# Mutational Analysis of a Minibinder Against MsrB

The target is the peptide methionine sulfoxide reductase MsrB.

Target sequence: MESENDRTADDLPESDAEWRERLSDEEYRILREAGTEAPFSGEYVDHKADGSYACTACGAELFDSETKFESGCGWPSFYDVDDDKVETRVDTSHGMRRTEVVCAECGGHLGHVFEDGPEPTGKRYCINSVALEFEDEDGE

Starting binder sequence: SRALYERAKKLFLSKGYSEEMAAELWMYGLGLARREGILKFYEGEIPKSEREEFLAFIKEELAKR

Folding the sequences together gives this model.
């Protein structure tokens, strides 16, 4: 009996085929093909529990619930993240100039960051729920 | 804000964009509207006047294409 898929950064897939075996079709579309889930559809859009959000693909801790806020955009939104947990890059796809946010451990696409966010940072990290896995605070 | 998205989505679809592209344009257009002062950041219901200004802004942006 295969008990659980324990996704960690220690043993990352090195090929598209391995990623497709590890991830569901929708996870692959979002995390590896840089897709975007429909607004207001995601598990964590209205989620308010205390804890942390990890990368669905590799289990790396990404966002803290304390930085989560209601942005009205239809995706989980965070105003801050530790610099070493994500990487950013210019995204000119679709005739738009945006800043893509990816997981620093596995390179999985998470979403985008915008400068229309609240204090203290002015930033809105707009992240696909499919890319996140919540860990409850009581697991401390 | 769901209602606002649904109205914006209709505008994007009427221009021929796919549903996923409509989502991408919504994400981007919301940021532009907030930077332009048309919408303020808001952790609740967006006031009706601001919603109407956003829809007018989006209609004008779509007309440029």
């Amino acid at each position: 009996m295969e008990s659980e898929n324990d996704r960690t950064a220690d043993d990352l897939p090195e090929s598209d085929a391995e990623w497709r075996e590890r991830l569901s079709d929708e996870e692959y579309r979002i995390l590896r093909e840089a897709g975007t889930e429909a607004p207001f559809s995601g598990e964590y859009v209205d989620h308010k529990a205390d804890g942390s959000y990890a990368c669905t693909a590799c289990g790396a801790e990404l966002f803290d619930s304390e930085t989560k806020f209601e942005s009205g955009c239809g995706w989980p939104s965070f105003y801050d993240v530790d610099d070493d947990k994500v990487e950013t890059r210019v995204d000119t796809s679709h005739g738009m100039r945006r800043t893509e946010v990816v997981c620093a451990e596995c390179g999985g696409h998470l979403g985008h960051v915008f400068e229309d966010g609240p204090e203290p940072t002015g930033k809105r990290y707009c992240i696909n729920s499919v890319a996140l896995e919540f860990e409850d605070e009581d697991g401390e | 804000s769901r209602a606002l998205y649904e109205r914006a989505k209709k505008l994007f679809l009427s221009k021929g964009y796919s549903e996923e592209m409509a989502a991408e344009l919504w994400m981007y257009g919301l940021g532009l509207a907030r930077r332009e002062g048309i919408l303020k950041f808001y952790e609740g219901e967006i006031p009706k006047s601001e919603r109407e200004e956003f829809l007018a802004f989006i209609k004008e942006e779509l007309a440029k294409r």

Every structure and every effect on binding described here comes from computation rather than measurement.

## Trial 1: A23L

A23L, in the binder's second helix, is predicted to impair binding. Ala23 rests against target Pro39 and Trp75, whereas leucine trades Trp75 for Thr36. Nearby, binder Glu20 loses its salt bridge to target Arg29 and its hydrogen bond to the Thr36 backbone. The larger side chain may keep this turn of the helix from settling close to the target.

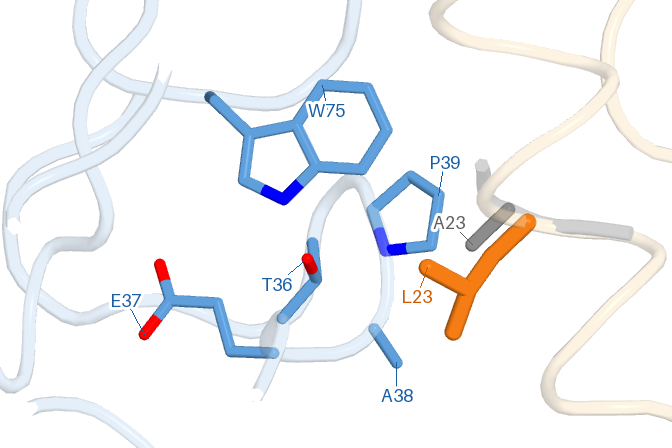
A23L, with the old side chain in gray, the new one in orange, and target residues including Thr36, Pro39 and Trp75 in blue. In every panel, a dashed line is a polar contact in that particular model; some don't hold up in repeat predictions, and the text doesn't count them.

## Trial 2: R34K

With R34K, further along the same helix, predicted affinity is lower. Arg34 forms a salt bridge with target Asp116 and a hydrogen bond to the Ser71 backbone, despite lying near the target's positive Arg124. The lysine variant cannot be placed reliably. Since the charge is preserved, arginine's broad guanidinium group may be needed to reach both partners.

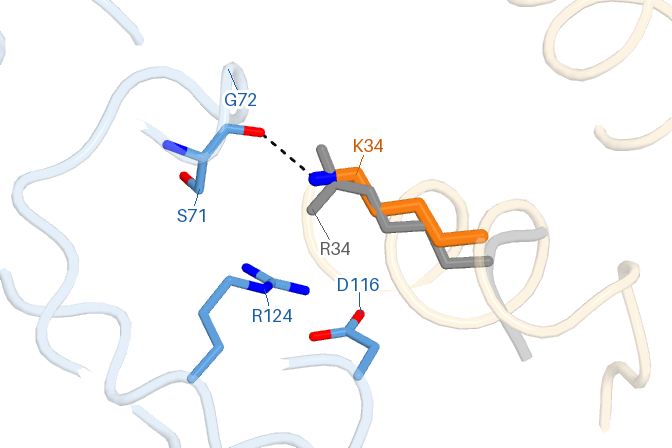
R34K beside target Ser71, Asp116 and Arg124.

## Trial 3: R2N

R2N, in the N-terminal loop, is predicted to improve binding greatly and gives the current lead. Asparagine still lies against target Phe40 but lacks arginine's hydrogen bond to that residue's backbone. Elsewhere, binder Trp26 gains contact with Phe40, and binder Gly44 forms a backbone-to-backbone hydrogen bond with target Glu70, while binder Ser1 and Arg35 shed contacts. The local change does not explain the gain, which may reflect a resettling of the wider interface.

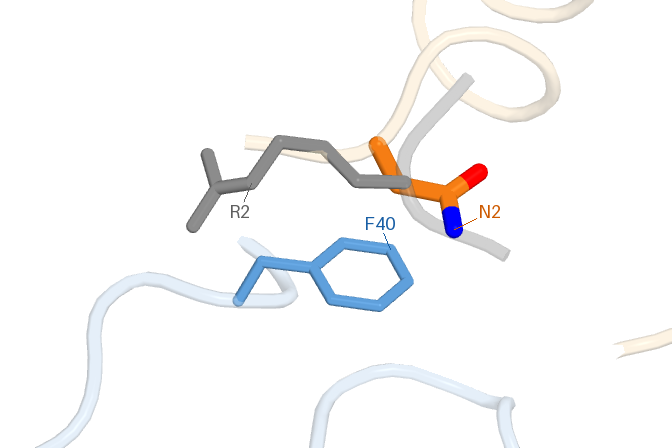
R2N next to target Phe40.

## Trial 4: E20S, A23L, E24W

Combining E20S, A23L and E24W in the second helix has a strongly negative predicted effect. In the current lead, Glu20 and Glu24 pair with target Arg29 and Arg98, respectively, and both hydrogen-bond to target Thr36. The variant has no dependable bound model. Lost charge pairing and added bulk are plausible causes, but their shares cannot be separated.

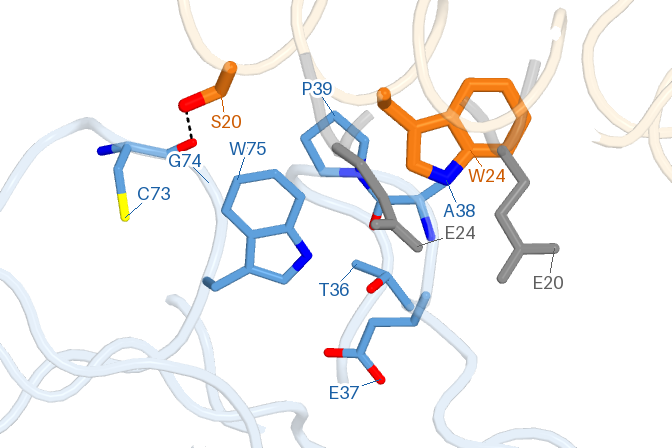
E24W and E20S with target residues including Thr36, Pro39 and Trp75.

## Trial 5: W26Q

W26Q, midway along the second helix, gives much lower predicted affinity. Trp26 nestles against target Pro39, Phe40 and Trp75 and hydrogen-bonds to the Cys73 backbone. With glutamine, the binder's placement becomes uncertain. An amide can donate a hydrogen bond, but probably cannot replace the broad indole surface among these target rings.

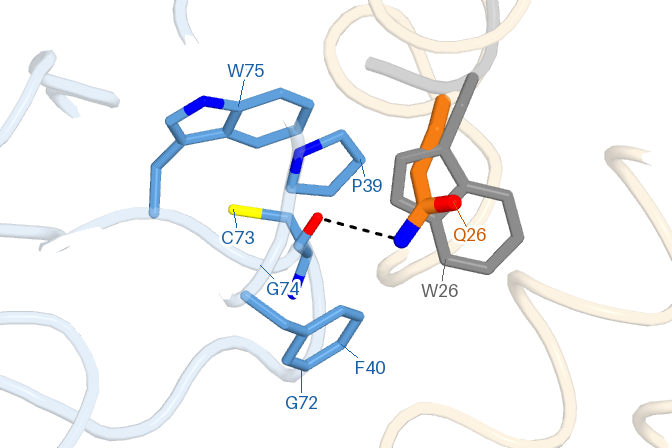
W26Q among target Pro39, Phe40, Cys73 and Trp75.

## Trial 6: R34M

R34M is predicted to impair binding severely. Methionine only grazes target Asp116, without arginine's salt bridge or its hydrogen bond to target Ser71. The bond between binder Gly44 and target Glu70 also disappears. Taken with the lysine trial, this suggests that neither length nor charge alone replaces arginine.

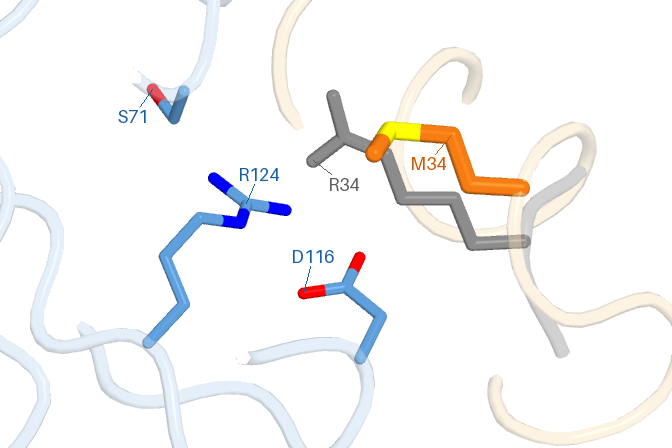
R34M with target Ser71, Asp116 and Arg124.

## Trial 7: N2V

For N2V, the predicted effect is strongly negative. Valine touches target Phe40 as asparagine does, so local contacts offer no explanation. However, the distant backbone bond from binder Gly44 to target Glu70, which appears with Asn2, is lost, hinting that position 2 influences how the whole binder sits.

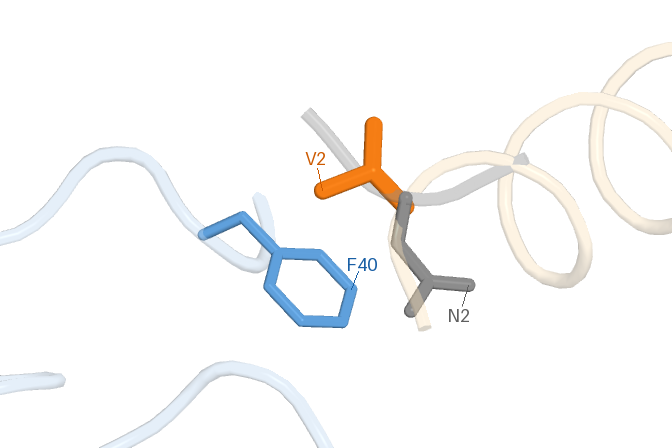
N2V beside target Phe40.

## Trial 8: E45P

E45P, in the loop after the second helix, yields higher predicted affinity and joins R2N in the current lead. Glu45 has no consistent target contact, and proline merely brushes target Glu70. The benefit may be indirect: proline restricts the backbone and could steady neighboring binder Gly44 for its bond to Glu70.

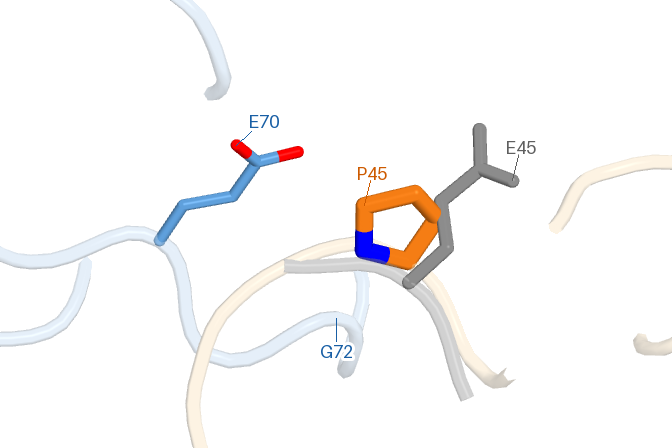
E45P near target Glu70 and Gly72.

## Trial 9: M21E, L30I, Y42V

Together, M21E, L30I and Y42V are predicted to improve binding, and all three enter the current lead. In the second helix, Glu21 retains little of methionine's contact with target His94, while Ile30 meets target Cys73 as leucine does. In the loop, Tyr42 contacts target Pro118, whereas Val42 lies along Asp116, Gly117 and Pro118.

Binder Glu20 and Glu43 also gain contact with target Gly35 and Pro118, respectively, although binder Arg65 loses a hydrogen bond to target Gly95. A closer fit of the loop may contribute, but no single mutation can be credited.

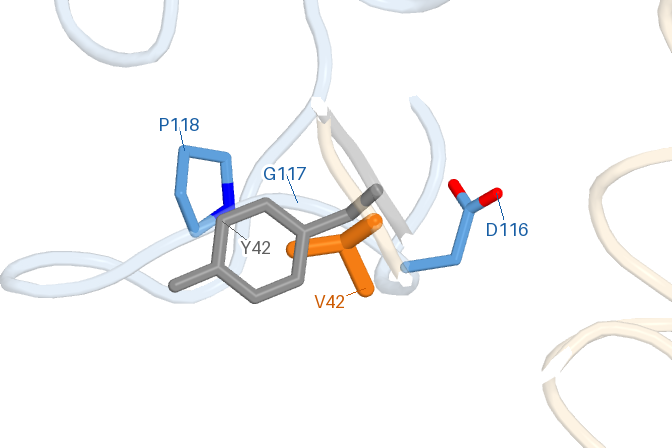
Y42V alongside target Asp116, Gly117 and Pro118.

## Trial 10: E20Q, E24L, R65Y

Predicted affinity is far lower with E20Q, E24L and R65Y. Gln20 replaces the salt bridge to target Arg29 with a hydrogen bond. Leu24 touches target Thr36, His94 and Arg98 but makes none of glutamate's polar bonds. At the binder's C-terminus, Tyr65 loses the hydrogen bond to the His94 backbone. Removing the acidic partners of both target arginines is a likely cause, though it is not isolated here.

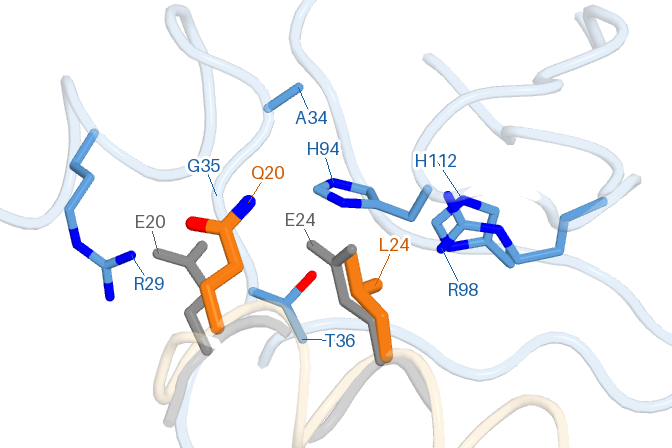
E24L and E20Q with target residues including Arg29, Thr36, His94 and Arg98.

## Trial 11: W26Y, Y28A, R34L

The set W26Y, Y28A and R34L has a large negative predicted effect. Tyr26 keeps tryptophan's packing partners but not its hydrogen bond to target Cys73. Ala28 scarcely reaches target Met96 and Arg98, on which Tyr28 rests, and Leu34 forfeits the bonds to target Ser71 and Asp116. Each mutation removes an interaction from the second helix, so any could contribute.

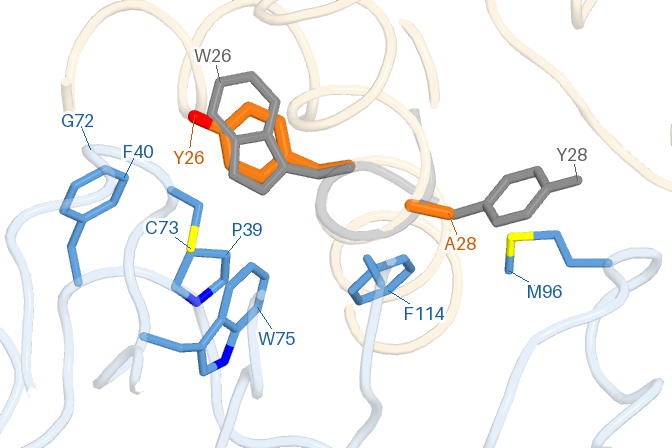
W26Y and Y28A with target residues including Phe40, Cys73, Trp75 and Met96.

## Trial 12: Y5F, I30V, R34I

Y5F, I30V and R34I are jointly predicted to impair binding greatly. In the first helix, Phe5 preserves tyrosine's contacts with target Pro39 and Phe40. The shorter Val30 loses target Cys73, Ile34 finds no stable partner, and the binder shifts on the target. Earlier trials suggest that losing Arg34 could suffice, leaving the effects of the other mutations unresolved.

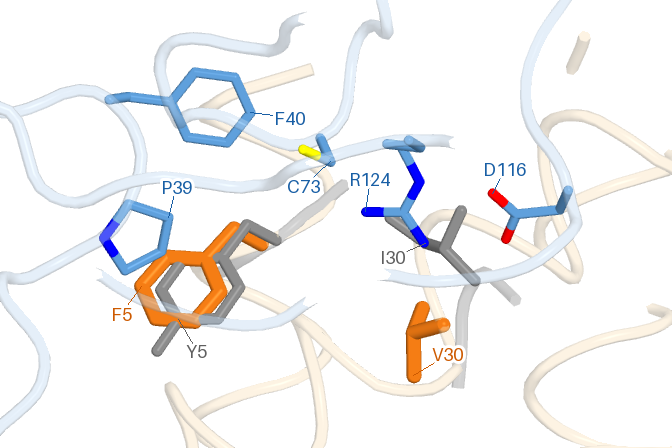
Y5F and I30V with target residues including Pro39, Phe40 and Cys73.

## Trial 13: P45Q

P45Q leads to much lower predicted affinity. Pro45 only skims target Gly72 in the current lead, and glutamine makes no lasting contact. Yet binder Arg34 loses its salt bridge to target Asp116, and binder Val42 parts from Asp116 and Gly117. That proline outperforms both glutamate and glutamine supports a role in shaping the loop.

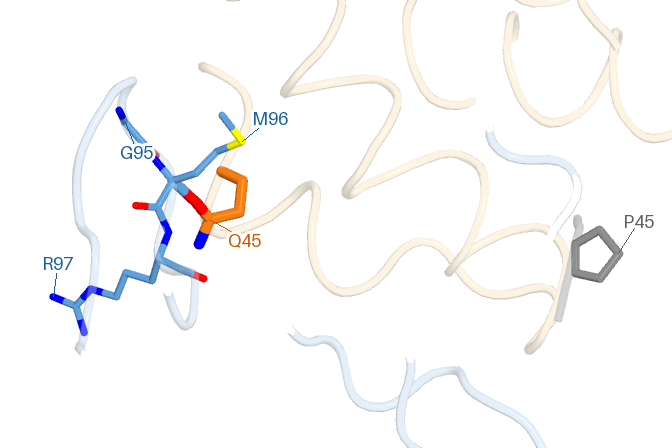
P45Q, with the old binder laid onto the new pose, and target Gly95, Met96 and Arg97.

## Trial 14: G44E

The predicted effect of G44E is negative. Glycine's backbone bond with target Glu70 gives way to a glancing contact with target Gly72, and binder Val42 loses target Asp116. A new hydrogen bond from binder Arg65 to target Gly95 apparently does not compensate. Glycine may permit a loop conformation or a close approach that glutamate hinders.

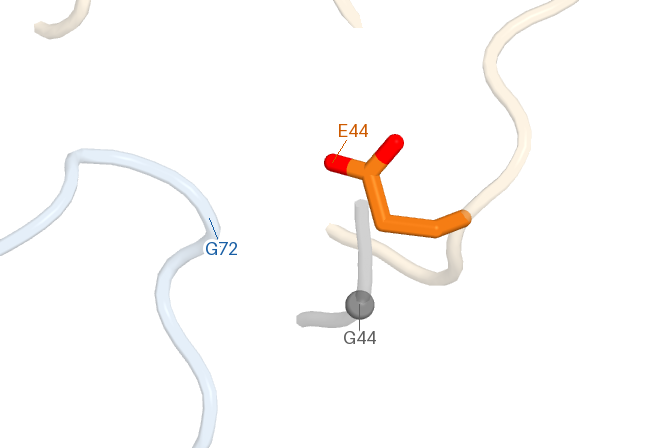
G44E, with the old binder laid onto the new pose, and target Gly72.

## Trial 15: N2W, E24H, L25V

When N2W, E24H and L25V are combined, predicted affinity is much lower. Trp2 remains against target Phe40. His24 hydrogen-bonds to target Thr36 and Arg98 but lacks the salt bridge, and the shorter Val25 nearly loses contact with target Met96. Hydrogen bonding may be a poor substitute for charge pairing at position 24, although replacing Asn2 is already costly by itself in the valine trial.

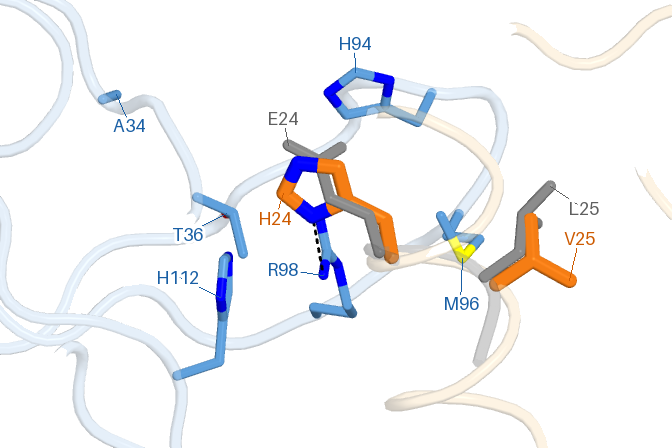
E24H and L25V with target residues including Thr36, His94, Met96 and Arg98.

## Trial 16: M27V

M27V, in the second helix, is predicted to impair binding sharply. Met27 sits among target Trp75, Phe114 and Cys126, and its backbone hydrogen-bonds to target Arg124. Valine keeps those nonpolar neighbors and adds target Cys73, but loses the hydrogen bond. A long, flexible side chain probably fills this pocket better than a short, branched one that is also less suited to a helix.

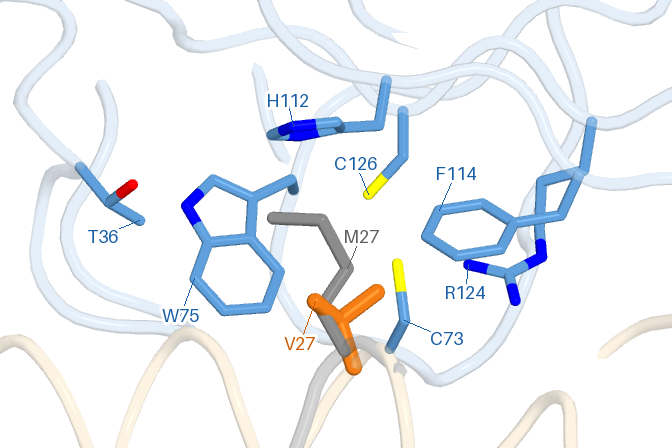
M27V among target residues including Trp75, Phe114, Arg124 and Cys126.

## Trial 17: N2I, I30N, G44Y

For N2I, I30N and G44Y together, the predicted effect is strongly negative. In the current lead, these positions meet target Phe40, Cys73 and Glu70, respectively, but the variant's model is too uncertain to assign contacts. Two of the positions are sensitive in single-mutation trials, and a polar residue at position 30 may add to the cost.

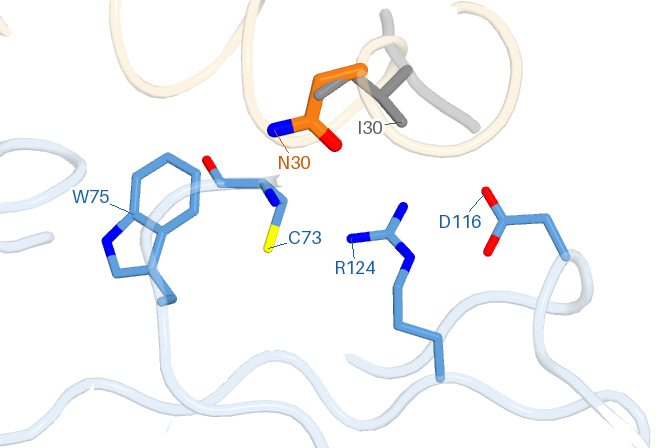
I30N with target Cys73, Trp75, Asp116 and Arg124.

## Trial 18: V42T

V42T leaves predicted affinity essentially unchanged, and the current lead keeps valine. Threonine maintains contact with target Gly117 and Pro118 but not Asp116. The two side chains are similar in shape, which suggests that this loop position tolerates some polarity in a compact, branched residue.

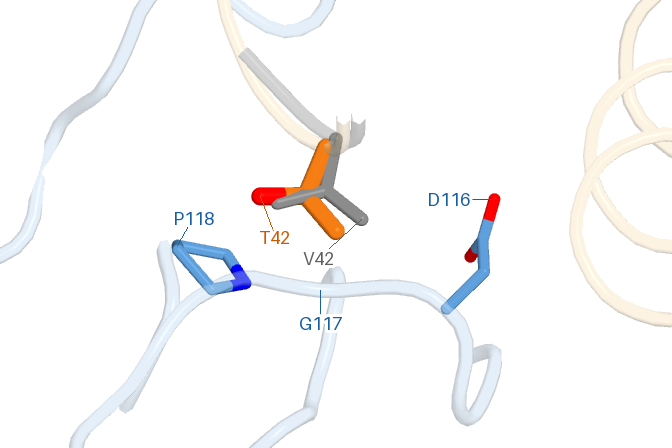
V42T alongside target Asp116, Gly117 and Pro118.

## The final design and what the target favors

The best design carries R2N, M21E, L30I, Y42V and E45P, and its predicted affinity is far higher than that of the starting binder.

Final binder sequence: SNALYERAKKLFLSKGYSEEEAAELWMYGIGLARREGILKFVEGPIPKSEREEFLAFIKEELAKR

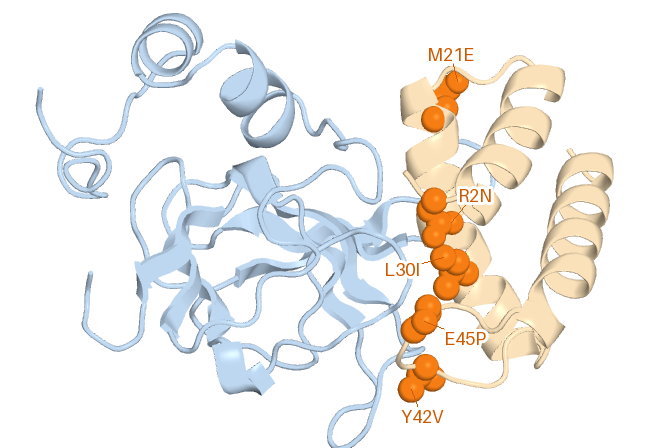
The final complex, with the target in pale blue, the binder in pale orange, and side chains that differ from the start as orange spheres.

The predictions favor an interface built around large, mostly nonpolar side chains in the binder's second helix. Trp26 covers target Pro39, Phe40 and Trp75 while bonding to the Cys73 backbone, and Met27 reaches toward target Trp75, Phe114 and Cys126. Binder Tyr5, Leu25, Tyr28 and Ile30 extend this surface, although none is tested alone.

Charged residues flank that center. Binder position 34 favors arginine, which engages target Ser71 and Asp116 together. Positions 20 and 24 appear to favor glutamates facing target Arg29 and Arg98, an inference that rests on combined mutations.

In the binder's loops, the predictions favor asparagine at position 2, glycine at 44 for the backbone bond to target Glu70, and proline at 45, probably for rigidity. Valine and threonine serve about equally at 42. The predictions argue against adding bulk at Ala23, shrinking Trp26 or Met27, neutralizing the salt bridges, or replacing Arg34 even with lysine. They also caution against treating Asn2, Gly44 and Pro45 as freely exchangeable simply because they touch little of the target.